# Nanobody design against a THAP-type domain-containing protein

The target is a THAP-type domain-containing protein from the TACK group.

Target sequence: MGKISKGVTCSIKDCNEQAVRSISREEFEKSKSGLALKEDVKGRVYLCKKHYNEYKKAYRKNVWSLERFSR

Starting nanobody, numbered sequentially along the chain: QVQLVESGGGLVQPGGSLRLSCAASGIGIIDDSLGWYRQAPGKQRELVARSYDEGSTVYADSVKGRFTISRDNDKSTVYLQMNSLKPEDTAVYYCNIRWIDDDDGAGRSSWGQGTQVTVSS

A model of the two together, with the target as the first chain:
């Protein structure tokens, strides 16, 4: 359960939607989503519903595509 | 805690059918990726079929057209229908679930203990 204070906006550049999830910057960068962060973002990345879904999709594509057991 | 329990394995003659089930507990399966893997003695574990949360599926070429993965979200269960079975399908079949933990955004994975499928004359 990711808990976000009211009024916290999405960390993605040019996005002003309400954040619904908080993730570490390290996990965000591992996903290689291609989404640009605002300049003042530090150790936590706050994502709105849309960008969290994009993050998850990128994670599945880029991190789990290296599943070596199936080969 | 996530737990996976496979069932439905057994001994069957070539050309026969089996239906494997994997019941998941501890998480909902709507946002998750669920798959079946198999490992024959002396070989590496290989992907058989995987169902993704957006509705797409992937099958190994060796099982395409013969095996069908499906899911029942109400029962948190994934199925593998195996038709036209061949001796080469003999293996321990494992259920695998992958999810992204909404608490921290981290990708996680869990495996079942496996169910034996033997296809023999």
């Amino acid at each position: 359960m990711g808990k976000i204070s009211k009024g916290v906006t999405c960390s993605i550049k040019d996005c002003n939607e309400q954040a619904v999830r908080s993730i570490s910057r390290e996990e965000f960068e591992k996903s290689k989503s291609g989404l640009a962060l605002k300049e003042d973002v530090k150790g936590r990345v706050y994502l709105c519903k849309k960008h969290y879904n994009e993050y998850k999709k990128a994670y599945r594509k880029n991190v789990w595509s290296l599943e070596r057991f199936s080969r | 805690q996530v737990q996976l329990v496979e069932s439905g394995g057994g001994l069957v003659q070539p050309g026969g059918s089996l239906r494997l089930s994997c019941a998941a507990s501890g998480i909902g399966i709507i946002d998750d990726s669920l798959g079946w893997y198999r490992q024959a003695p002396g070989k590496q574990r290989e992907l058989v079929a995987r169902s993704y949360d957006e509705g797409s599926t992937v099958y190994a070429d060796s099982v395409k057209g013969r095996f069908t993965i499906s899911r029942d979200n109400d029962k948190s269960t994934v199925y593998l229908q195996m038709n036209s079975l061949k001796p080469e399908d003999t293996a321990v079949y494992y259920c695998n679930i992958r999810w992204i933990d909404d608490d921290d955004g981290a990708g996680r994975s869990s495996w079942g203990q496996g169910t034996q499928v033997t296809v023999s004359s």

Nothing here is measured in a lab: every structure and every outcome is a computer prediction.

## 1. D101→V and D102→P

With these two CDR3 mutations, the variant ranks worse than the starting design, which remains the incumbent. Binder D101 only grazes target Y52, but D102 packs against target R21 and Y52, forming a salt bridge with the first and a hydrogen bond with the second. Proline's side chain can make neither bond, a plausible cost, though the variant has no reliable pose and valine may share the blame.

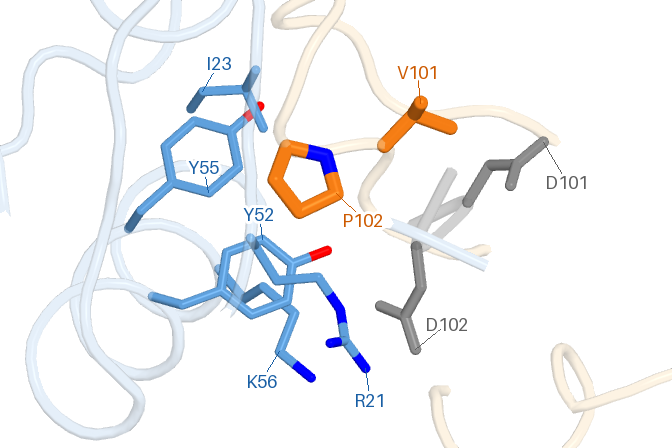
D101→V and D102→P laid onto the earlier pose near target R21, Y52 and K56, with old side chains gray, new ones orange and target residues blue. Throughout, dashed lines are the polar contacts of just the one model drawn; the description keeps to bonds found in a majority of the models.

## 2. D31→Y and D101→W

Predicted affinity falls when these aromatics enter CDR1 and CDR3. In the incumbent, D31 hydrogen-bonds through its backbone to target R60, and D101 makes little contact. No dependable pose emerges to show whether added bulk or lost negative charge matters.

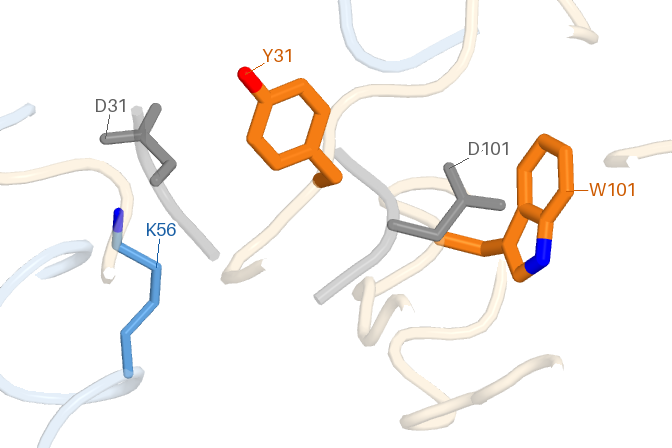
D31→Y and D101→W, with target K56.

## 3. R98→H and G107→Y

This CDR3 pair ranks worse. Binder R98 lies against target W64 and forms a salt bridge with E67, while the backbone of G107 hydrogen-bonds to target Y59. A tyrosine might crowd that close approach, but the variant's placement is uncertain and neither mutation is isolated.

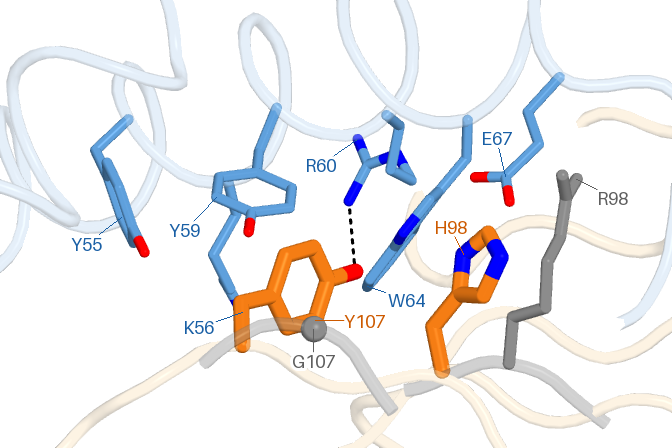
R98→H and G107→Y, with target residues including Y59, W64 and E67.

## 4. I100→Y and G105→M

Enlarging these two CDR3 residues lowers predicted affinity. The incumbent's I100 rests on target K56 and Y59, and its G105 makes a backbone hydrogen bond to target Y55. Either site may lack room, although the variant cannot be positioned well enough to tell.

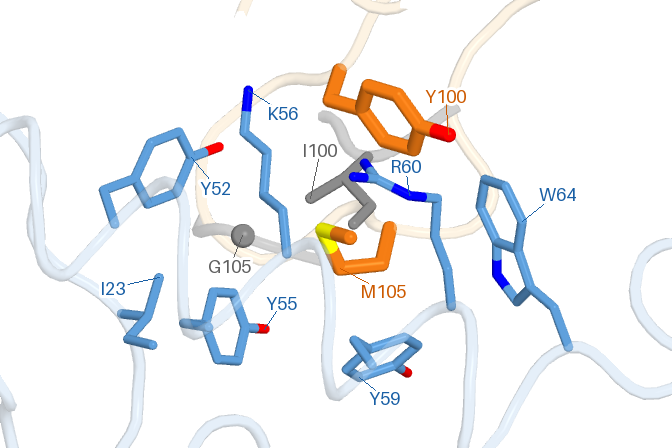
I100→Y and G105→M, with target residues including Y55, K56 and Y59.

## 5. D101→G

On its own, this mutation ranks worse. The aspartate's marginal contact with target Y52 does not explain the result, and no clear pose replaces the old one. Since every variant replacing D101 has lost ground, it may support the shape of CDR3 or complement the target's positive charge.

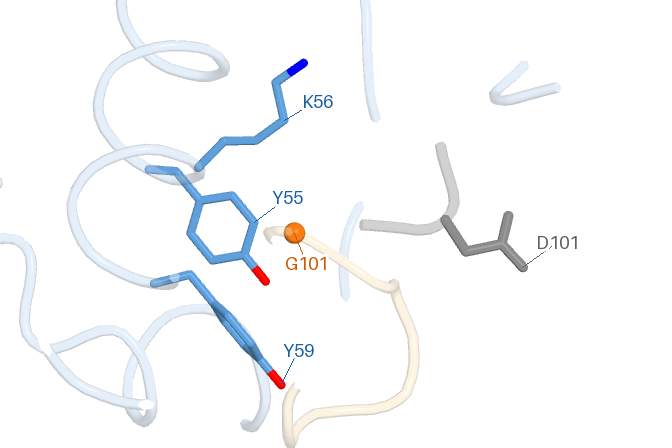
D101→G laid onto the earlier pose, beside target Y55, K56 and Y59.

## 6. D104→G

Predicted affinity drops with this CDR3 mutation, leaving the starting design as incumbent. Binder D104 only brushes target S22, I23 and E27, so little direct contact is at stake. The variant has no settled pose, perhaps because another glycine makes the loop too flexible.

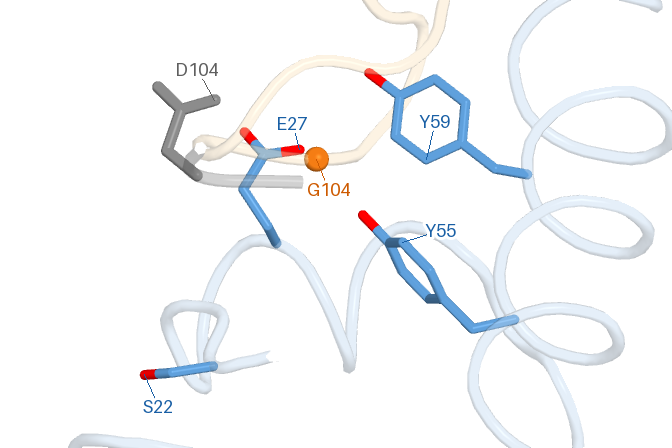
D104→G laid onto the earlier pose, beside target S22, E27, Y55 and Y59.

## 7. S56→N and R98→V

The variant ranks better and becomes the incumbent. Binder position 56, in CDR2, has no consistent target contact before or after. In CDR3, V98 gives up arginine's salt bridge to target E67 but still packs on W64, where a compact hydrophobic side chain may suit the indole ring.

The pose also shifts. Binder D31 now packs on target R60 and binder S33 on target W64, while D102 trades its packing and salt bridge with target R21 for a salt bridge with K56. Valine is the likelier cause, but the two mutations are not separated.

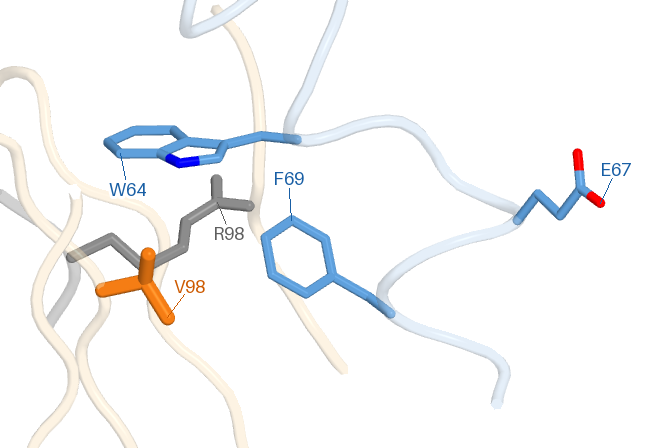
R98→V, with target W64, E67 and F69.

## 8. G105→D

Predicted affinity falls sharply. The incumbent's G105 still hydrogen-bonds through its backbone to target Y55, whereas the variant has no trustworthy pose. Glycine may permit a tight approach or a backbone turn that other residues resist.

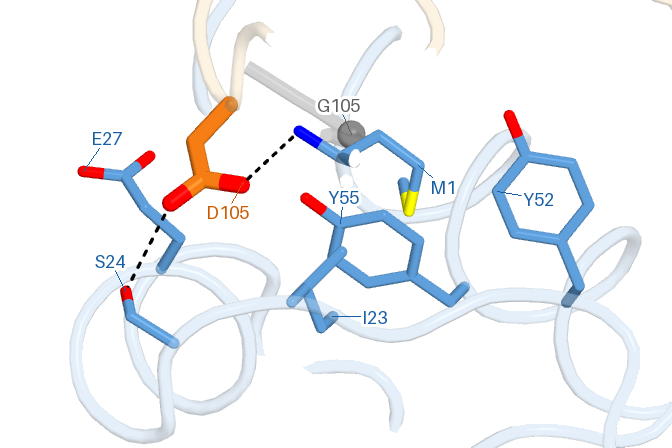
G105→D, with target residues including E27, Y52 and Y55.

## 9. I100→L and G107→Q

Together these CDR3 mutations rank worse. Binder I100 now packs against target K56, Y59 and W64, while G107 only skims Y59. Leucine keeps the hydrophobicity but moves the branch point, and glutamine adds bulk. Either could disturb the fit, and the variant's pose is too uncertain to decide.

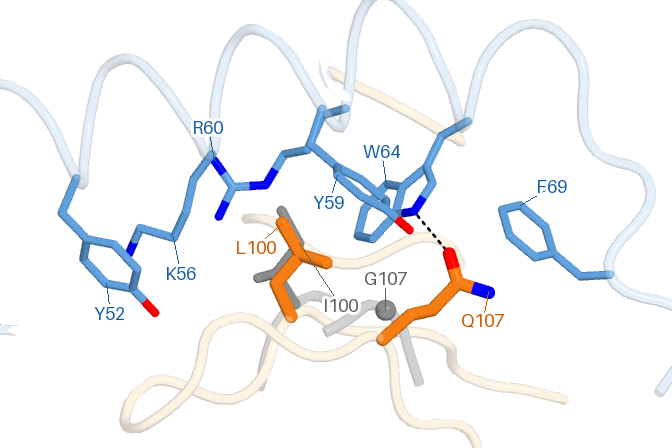
I100→L and G107→Q, with target residues including K56, Y59 and W64.

## 10. G105→L

This variant ranks far worse. Glycine's backbone bond to target Y55 is again at stake, and no reliable pose forms. A hydrophobic side chain fares as poorly as a charged one, suggesting that the obstacle is space or backbone geometry.

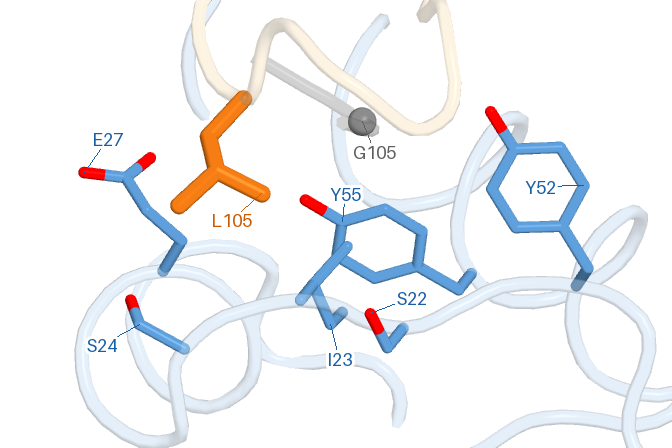
G105→L, with target residues including I23, E27 and Y55.

## 11. D53→Y

Predicted affinity rises, and this CDR2 mutation is carried forward. Binder D53 forms a salt bridge with target R60 in the starting design but has no stable contact in the incumbent. Tyrosine packs against R60, probably because a ring offers a broad surface to arginine's long chain and flat, charged tip. Binder I100 also gains packing on target R60 and A106 on target E27, while binder S33 loses its packing on W64.

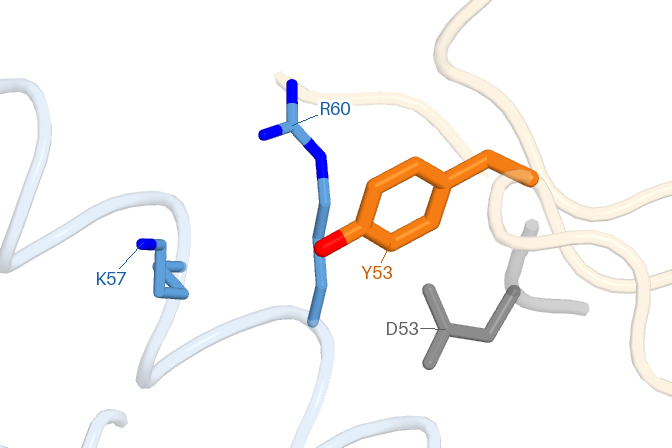
D53→Y beside target K57 and R60, with the old binder laid onto the new pose.

## 12. W99→Y

The smaller aromatic in CDR3 ranks worse, so the incumbent keeps W99. Both residues make only glancing contact with target W64, which leaves the difference unexplained. Tryptophan may help brace the loop itself.

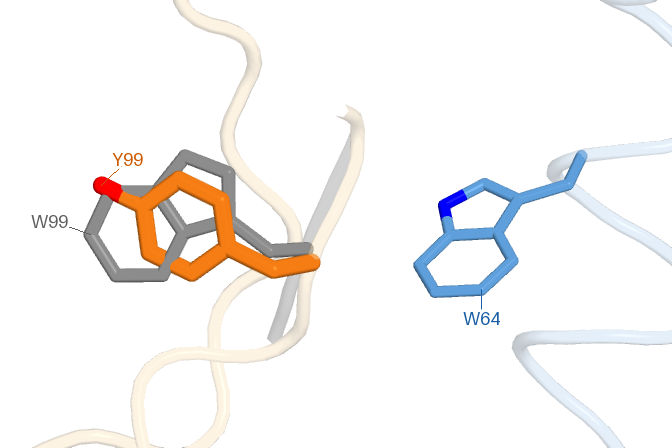
W99→Y, with target W64.

## 13. D32→N and Y52→H

These mutations raise predicted affinity, and both join the incumbent. In CDR1, N32 lightly touches target W64, where aspartate had no regular contact. In CDR2, the binder's Y52 packs on target S65, L66 and F69, whereas its replacement packs on W64 and F69. Binder Y53 also gains W64, and I100 loses R60. The smaller histidine may let CDR2 settle around the target's tryptophan, though N32 could contribute too.

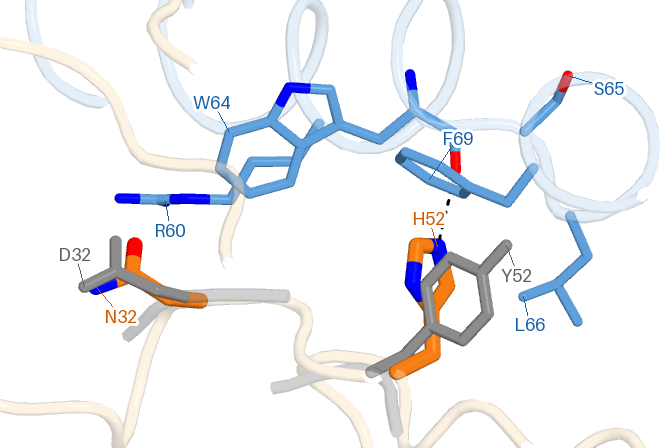
D32→N and Y52→H, with target R60, W64, S65, L66 and F69.

## 14. S33→Y and G105→T

The pair ranks far worse than the incumbent. Binder S33, in CDR1, sits at the fringe of target W64 and F69, and G105 retains its bond to target Y55. The variant cannot be placed with confidence. Earlier results at 105 suggest that threonine could account for the whole drop, so little can be concluded about Y33.

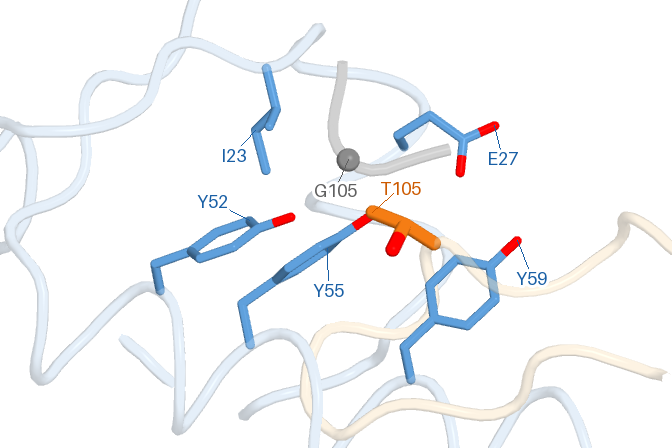
G105→T laid onto the earlier pose, with target residues including E27, Y55 and Y59.

## 15. Y53→F and I100→T

Predicted affinity falls steeply. Binder Y53 packs on target R60 and W64 and hydrogen-bonds to the backbone of K61, while I100 lies against target K56, Y59 and W64. Phenylalanine lacks the hydroxyl, and threonine is smaller and more polar than isoleucine. Either loss could matter, and there is no dependable pose to distinguish them.

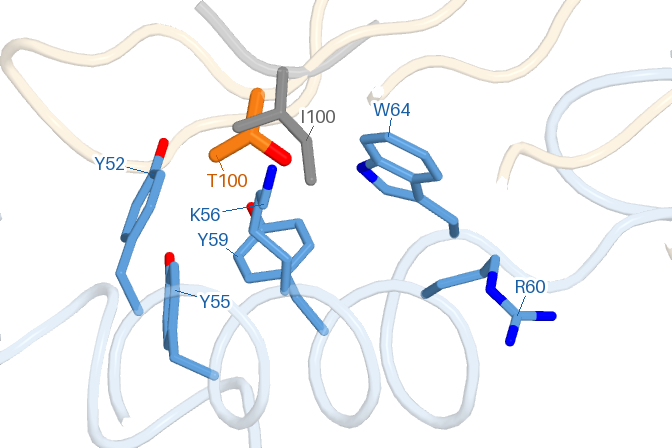
I100→T, with target residues including K56, Y59 and W64.

## 16. E54→D

Shortening this acidic CDR2 side chain ranks better, and the variant becomes the incumbent. Neither residue keeps a contact with the target, so the interface offers no explanation. A subtle effect on loop shape is possible.

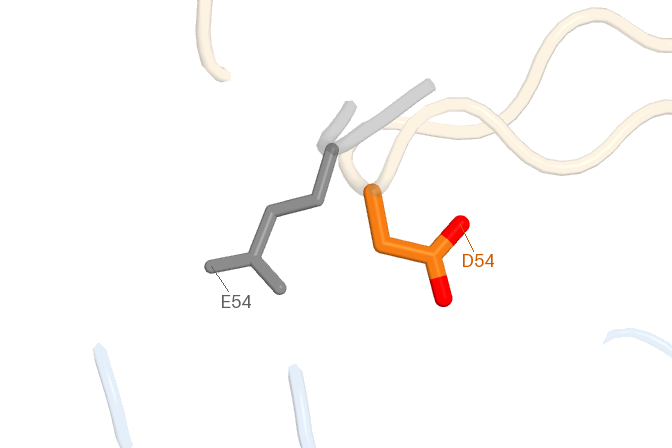
E54→D, with no target residue close enough to draw.

## The resulting design

The best design carries D32→N, Y52→H, D53→Y, E54→D, S56→N and R98→V. It ranks far better than the start, and its interface is predicted with confidence.

Final sequence: QVQLVESGGGLVQPGGSLRLSCAASGIGIIDNSLGWYRQAPGKQRELVARSHYDGNTVYADSVKGRFTISRDNDKSTVYLQMNSLKPEDTAVYYCNIVWIDDDDGAGRSSWGQGTQVTVSS

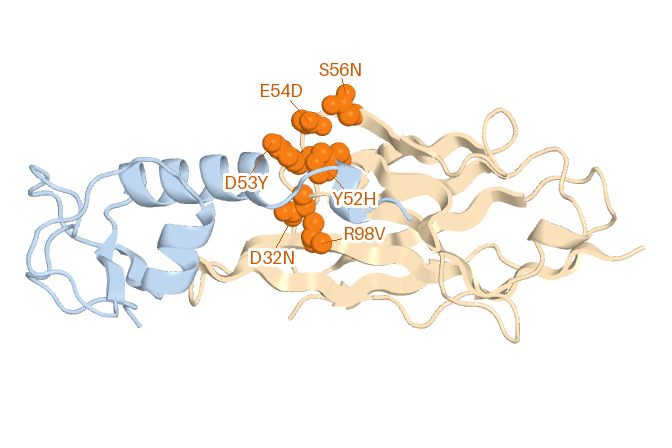
The final complex, with the target pale blue, the binder pale orange and side chains that differ from the start as orange spheres.

## What this target wants

The predictions favor rings and compact hydrophobic side chains around target W64 and F69. Binder H52 and V98 pack on both, and H52 also touches target L66 and hydrogen-bonds to the backbone of W64. Tyrosine suits binder position 53, where it spans target R60 and W64 and bonds to the backbone of K61. Around this core, binder D31 meets target R60, binder R50 meets target F69, and framework L47 meets target S70.

Along the target's helical stretch from Y52 to Y59, the predictions favor leaving CDR3 positions 99 to 107 as they are. Binder I100 supplies hydrophobic packing, D102 provides a carboxylate for target K56 and Y52, and the backbones of G105 and G107 bond to target Y55 and Y59. The evidence for keeping I100, D102 and G107 comes only from paired mutations.

Above all, the predictions argue against a side chain at binder position 105. They also disfavor W99→Y, D101→G and D104→G, although these residues make little contact. The starting salt bridges to target R21, R60 and E67 appear dispensable, as the best design has none of them.